User: The target is sarcosine oxidase subunit gamma from the Terrabacteria group.

Target sequence: MAERRSPAAAFAGRFETASASGALRLAELPFLTQLNVRVDPASLAADEVAGVLGAPLPTEPGTAVRSGELTVAWLGPDEWLVIAPEGFRYELLRKAVADGRGSVVDVSAQRTTLLVAGPRARDVLAHGCALDLHPSVFGPGRCAQTTLARTQVVLLPQQDGFLVLVRSSFAAYLAAWLLDAATEHLL

Starting minibinder: SAQEKFEEVQAPARAVPILESRIKKTKSGATRADLTRRLILMAERLARSIVEHRAQARKEGVPDLLN

Predicted complex (target, then binder):
Amino acid sequence: MAERRSPAAAFAGRFETASASGALRLAELPFLTQLNVRVDPASLAADEVAGVLGAPLPTEPGTAVRSGELTVAWLGPDEWLVIAPEGFRYELLRKAVADGRGSVVDVSAQRTTLLVAGPRARDVLAHGCALDLHPSVFGPGRCAQTTLARTQVVLLPQQDGFLVLVRSSFAAYLAAWLLDAATEHLL
Amino acid sequence: SAQEKFEEVQAPARAVPILESRIKKTKSGATRADLTRRLILMAERLARSIVEHRAQARKEGVPDLLN
Repeated sequence: MAERRSPAAAFAGRFETASASGALRLAELPFLTQLNVRVDPASLAADEVAGVLGAPLPTEPGTAVRSGELTVAWLGPDEWLVIAPEGFRYELLRKAVADGRGSVVDVSAQRTTLLVAGPRARDVLAHGCALDLHPSVFGPGRCAQTTLARTQVVLLPQQDGFLVLVRSSFAAYLAAWLLDAATEHLL
Repeated sequence: SAQEKFEEVQAPARAVPILESRIKKTKSGATRADLTRRLILMAERLARSIVEHRAQARKEGVPDLLN
């Protein structure tokens, strides 16, 4: 198979340069497994999905849970995004929702993941995101489907920054925007 | 195979303690009753998966993977 190029691969050098100051870390985390899961949360199938994933499905809007290397983010009343390492096997997950009990769709190609971390990460995102990013209301265990730089993203706060899931076709645009927004904070 | 049947034990085995934890945490009597019903059904599924694994191990002449 031909070697894959990630959606923001052209920005790897510039992200590395911007990260050198220690004020901000920008990177692409490409090729993560991403699964769109739909299931009735009150069903036995949802209980089996939770068993396969090793954690309860979050049912409160704007929440996410971790289970080992997996993150399960709430997208809607019967919809979750499972984010996992490249090569995550999900046959048991599909079995849990078989026979019309739900769906598991591999959407890994739809989005790439950008890391925006470090002490200035929140300041950089604030240039293009109206969401209150203060860690007291938007810290680990939260998630948001929101807009960053006029682009739809899934935003996942981390201990020292954010994961930004962006559609692959807009990844280069958002990477360029991040570098521009970061300029005043790298001085 | 006995291995394949053992792998089918894993999801219900993990789902049971997840449901037990949710039952402990909920303050709603209606939610607790619903989760309890689902726990009973999942425990039955776990028990069946264990029986199936052990039966397959016996058929193959190998020790089961649950001991």

Advisor: Every structure and binding outcome discussed here comes from computational prediction rather than measurement.

User: What happens with E8→L, A15→V and L19→I in the binder's first helix?

Advisor: Predicted binding is greatly reduced, so the starting design remains the incumbent. In it, E8 forms a salt bridge with target K95, A15 grazes target D47 and G51, and L19 rests against D47. The variant has no reliable placement. Leucine cannot pair with a charge, and the beta-branched valine and isoleucine may fit this helix poorly, but these effects cannot be separated.

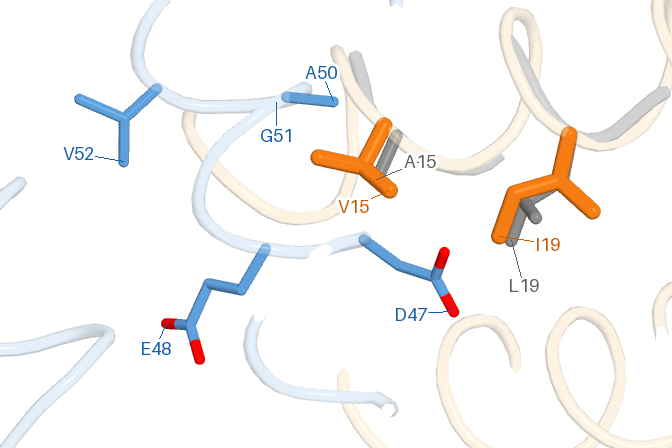
A15→V and L19→I overlaid on the earlier pose near target D47 and G51, with old side chains gray, new ones orange and target residues blue. Dashes in these pictures mark polar contacts in a single prediction; the description keeps to bonds found in a majority of the models.

User: What about R38→K and R45→K in the second helix?

Advisor: This pair is predicted to weaken binding sharply. The lysines keep the salt bridges, from position 38 to target D47 and from 45 to target E48. However, R38 hydrogen-bonds to the backbone of target P41 and A42, whereas K38 reaches only P41. Binder R14 also loses its hydrogen bond to target G51. Charge alone seems insufficient, perhaps because arginine's broad guanidinium group can engage more partners at once.

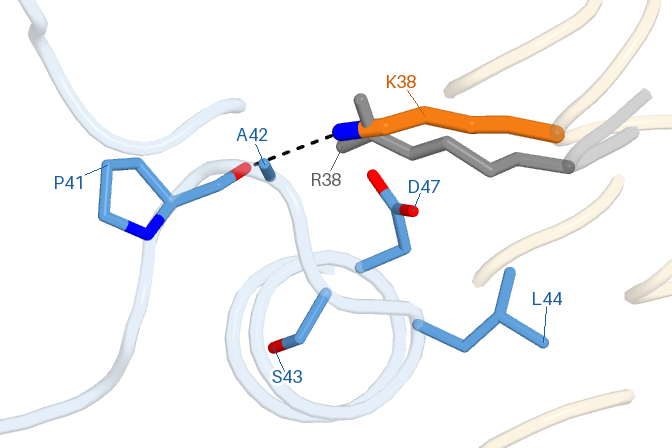
R38→K beside target P41, A42 and D47.

User: How do A11→L, A15→K and M42→K fare?

Advisor: Predicted binding is much weaker. In the incumbent, A11 sits against target V52, A15 skims target D47 and G51, and M42 lies across target L44, D47 and E48. No dependable pose emerges for the variant. Larger side chains may crowd the alanine sites, and lysine may be a poor substitute for methionine's nonpolar surface.

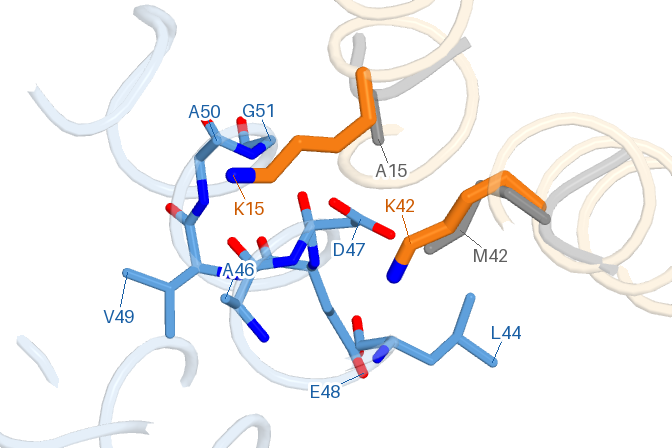
M42→K and A15→K overlaid on the earlier pose near target L44, D47, E48 and G51.

User: And P12→K, S28→D and A47→P?

Advisor: Predicted binding is improved, and this variant becomes the incumbent. None of these binder positions, in the first helix, loop and second helix respectively, contacts the target steadily before or after. Binder E8 does gain contact with target L92. Removing a proline may regularize the first helix, although the second acquires one, so the cause is uncertain.

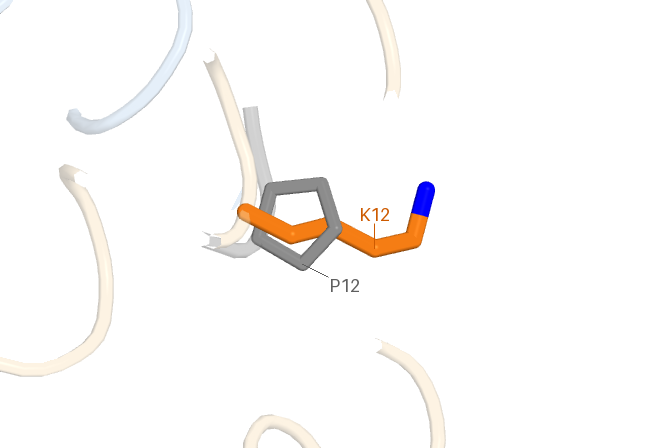
P12→K, with no target residue close enough to show.

User: What do R14→A, R22→M and R38→L do?

Advisor: They are predicted to weaken binding greatly. The incumbent's R14 hydrogen-bonds to the backbone of target G51 and V52, R22 and R38 form salt bridges with target D47, and R38 also holds the target's P41–A42 backbone. Nonpolar replacements cannot do this, and the binder shifts to another pose, with A14 against target R150, M22 against target Y173, W177 and D180, and L38 against target A172 and Y173. Together, the arginines probably fix where the binder sits.

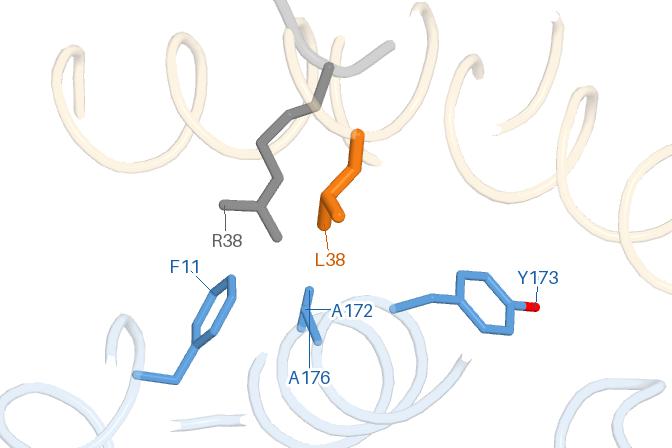
R38→L near target A172 and Y173, with the old binder overlaid on the new pose.

User: What comes of P17→A in the first helix with T26→S in the loop?

Advisor: Predicted binding is stronger, making this the new incumbent. Neither position has lasting target contact in either form, and binder R14 even loses its hydrogen bond to target V52, so the contacts do not explain the gain. Alanine restores a backbone hydrogen-bond donor that proline lacks, which may steady the helix.

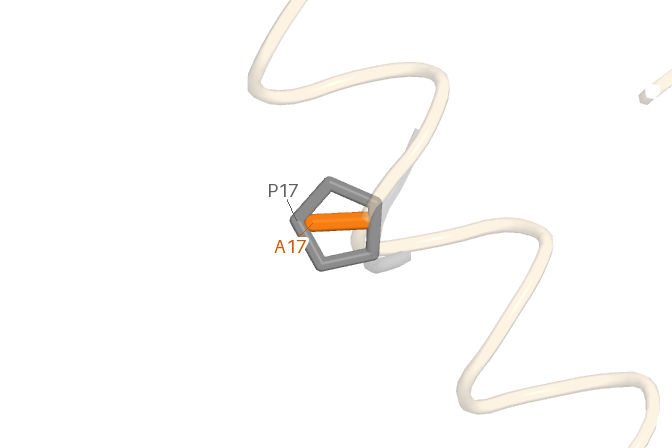
P17→A, with no target residue within drawing range.

User: How about E7→D, E8→V and L19→V?

Advisor: Predicted binding is reduced by a large margin. D7, like E7, only brushes target L92, and V19 still meets target D47. V8 keeps contact with L92 but gives up both the packing and the salt bridge with target K95, while binder M42 loses contact with target E48. The missing charge pair is a plausible cause, though all the new residues also favor helices less.

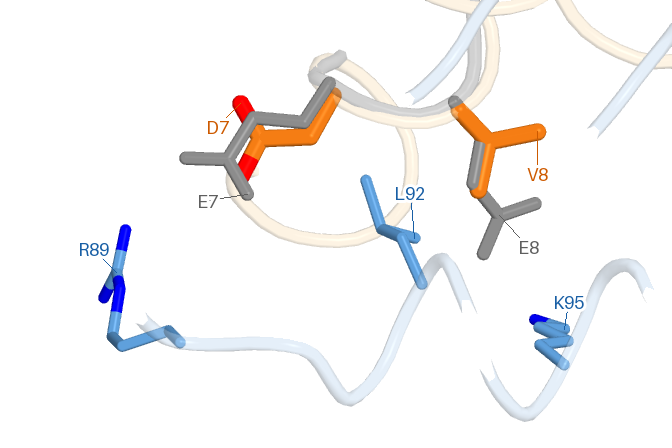
E8→V and E7→D near target L92 and K95.

User: What is the effect of E4→M and L41→W?

Advisor: Predicted binding is essentially unchanged, and the incumbent stays. M4 settles against target L92, which E4 only grazes, and W41 takes over leucine's contact with target L44. Binder R45 loses its salt bridge with target E48 but also escapes the like charge of target R101. Gains and losses may cancel.

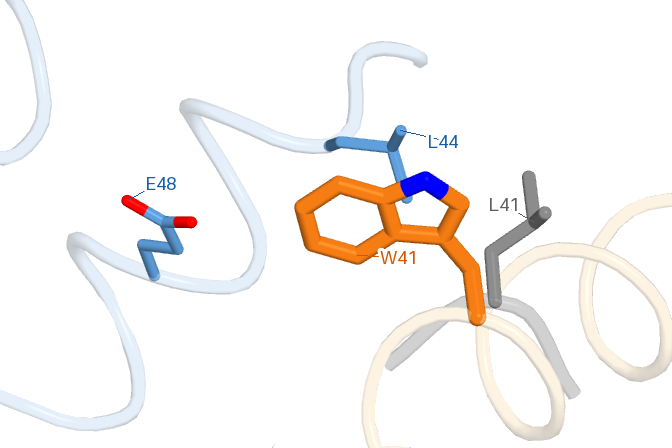
L41→W beside target L44 and E48.

User: And E4→Q with K12→Y?

Advisor: Predicted binding stays about level, so neither is kept. Q4 is as marginal to target L92 as E4. Y12 leans on target E48, which K12 hardly reaches, and binder R14 regains its hydrogen bond to target V52. Added contact does not necessarily bring a predicted benefit.

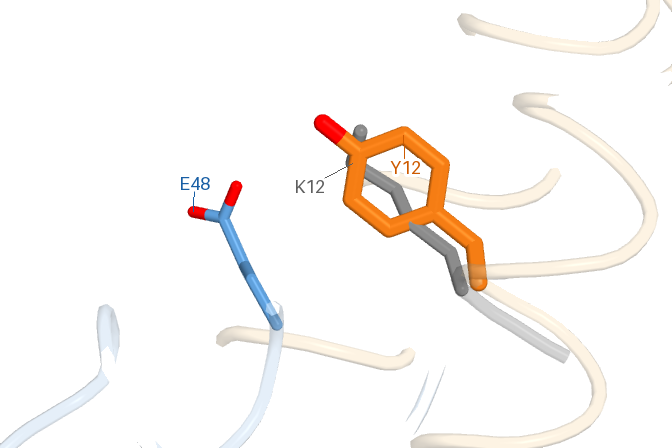
K12→Y beside target E48.

User: What happens with E4→F, K12→N and R22→I?

Advisor: Predicted binding is far weaker. The incumbent's E4 and K12 only skim target L92 and E48, whereas R22 forms a salt bridge with target D47. The variant cannot be placed with confidence. Since positions 4 and 12 tolerate other substitutions, losing R22 is the leading suspect, though it is not isolated.

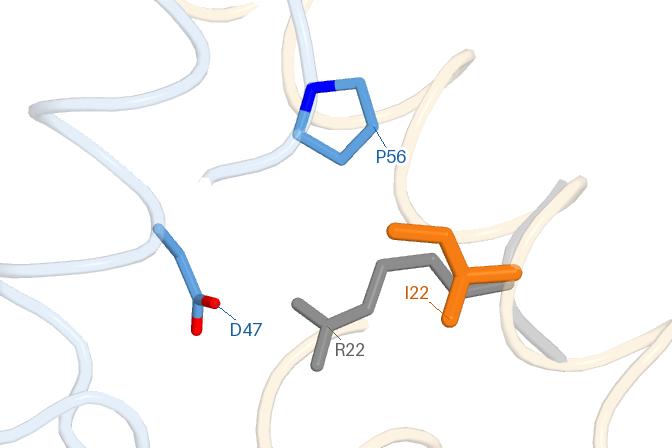
R22→I overlaid on the earlier pose near target D47 and P56.

User: What about E7→Y and I18→Q?

Advisor: These are predicted to weaken binding. Position 7 stays at the fringe of target L92. Q18 keeps isoleucine's contacts with target A50, A55 and P56 and adds a hydrogen bond to the A50 backbone. That patch is nonpolar, so the bond may not repay the cost of stripping water from an amide, although Y7 could also contribute.

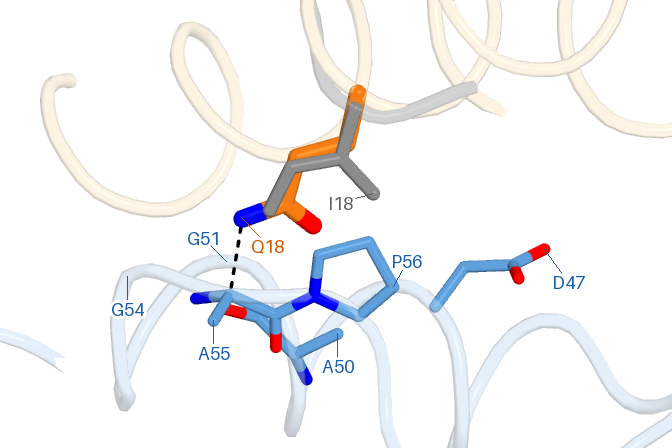
I18→Q against target A50, A55 and P56.

User: How do K24→A and S26→T compare with the incumbent?

Advisor: Predicted binding is much the same, and they are not adopted. Both positions, in the first helix and the loop, make no consistent target contact before or after. Binder E8 packs less against target K95 but keeps the salt bridge.

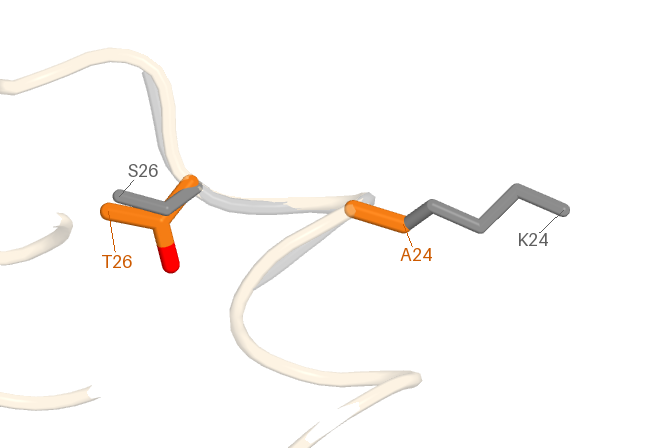
K24→A and S26→T, with no target residue near enough to show.

User: And D34→E, L39→A and I40→T in the second helix?

Advisor: Predicted binding is effectively unchanged, so the incumbent holds. Either acid at position 34 just brushes target A42, and positions 39 and 40 stay out of the interface, which probably explains the tolerance.

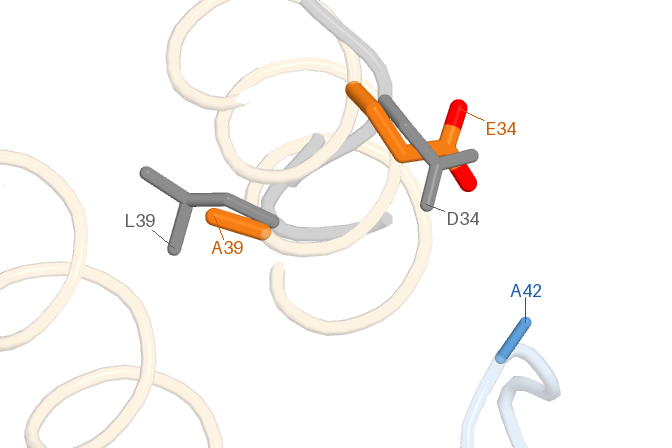
D34→E and L39→A, with target A42.

User: What do E4→M, A43→S and S49→A give?

Advisor: Predicted binding is improved, and the variant takes over as incumbent. M4 only grazes target L92, as E4 does, while binder positions 43 and 49 in the second helix have no persistent target contact either way. These contacts leave the gain unexplained, though binder K12 now forms a salt bridge with target E48. E4→M also appears in a neutral variant, so it cannot be credited alone.

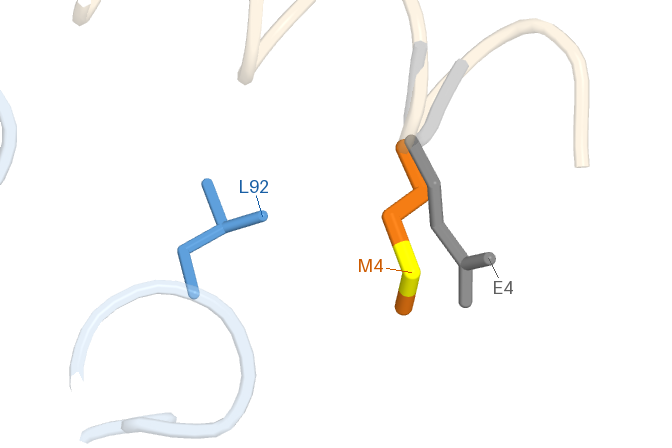
E4→M near target L92.

User: What about K12→Y, I18→M and L19→Y?

Advisor: Predicted binding is severely reduced. In the incumbent, K12 pairs with target E48, I18 covers target A50, A55 and P56, and L19 lies against target D47. The variant's position is unresolved. Y12 is tolerated in an earlier background, which points toward positions 18 and 19, where tyrosine especially may be too bulky. However, Y12 now also removes a salt bridge.

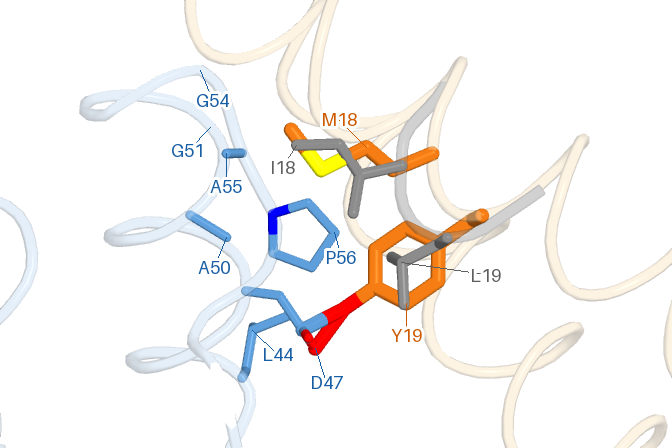
I18→M and L19→Y near target D47, A50, A55 and P56.

User: How do E8→K and R38→L fare?

Advisor: The pair is predicted to weaken binding drastically. The incumbent's E8 touches target L92 and pairs with target K95, while R38 engages target P41, A42, L44 and D47. No trustworthy pose is found for the variant. K8 would face a like charge, and L38 can supply neither the backbone hydrogen bonds nor the salt bridge, so either could be responsible.

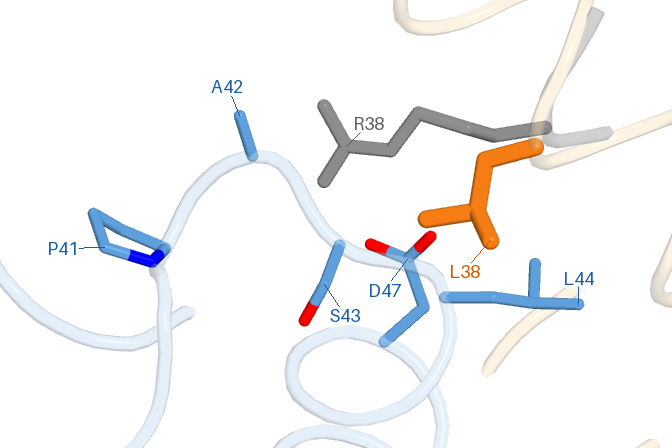
R38→L overlaid on the earlier pose near target P41, A42, L44 and D47.

User: Which design is best overall?

Advisor: It is the incumbent carrying E4→M, P12→K, P17→A, T26→S, S28→D, A43→S, A47→P and S49→A. Its predicted binding is far stronger than the starting design's, with a confidently modelled interface.

Final sequence: SAQMKFEEVQAKARAVAILESRIKKSKDGATRADLTRRLILMSERLPRAIVEHRAQARKEGVPDLLN

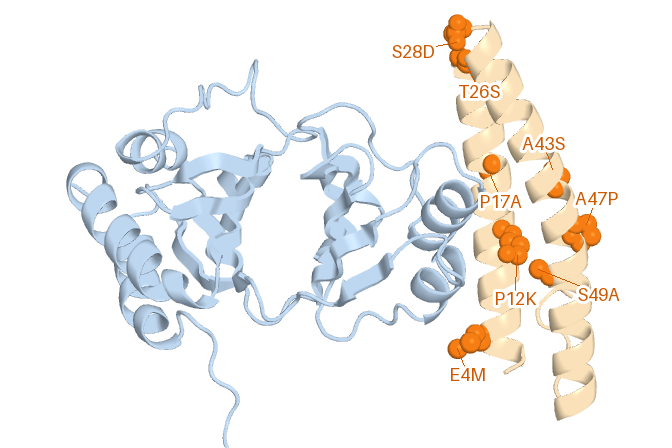
The final complex, with the target pale blue, the binder pale orange and side chains that differ from the start as orange spheres.

User: What does this target want from a binder?

Advisor: The predictions favor positive side chains around the target's acidic D47 and E48: arginines at binder positions 22 and 38 for D47, and R45, supported by K12, for E48. Binder R38 and R14 also donate hydrogen bonds to the target backbone, at P41–A42 and G51 respectively. An acid at binder position 8 complements target K95.

Nonpolar binder residues fill in the rest: a small A11 against target V52, I18 on target A50, A55 and P56, L19 beside target D47, and L41 and M42 over target L44.

The predictions disfavor variants that replace the interface arginines, even with lysine, remove the charge of E8, make position 18 polar or enlarge positions 11, 15 and 19. The gains come from substitutions at or beyond the interface's edge, including removal of the first helix's prolines. Because substitutions always come in groups, each single-position preference remains an inference.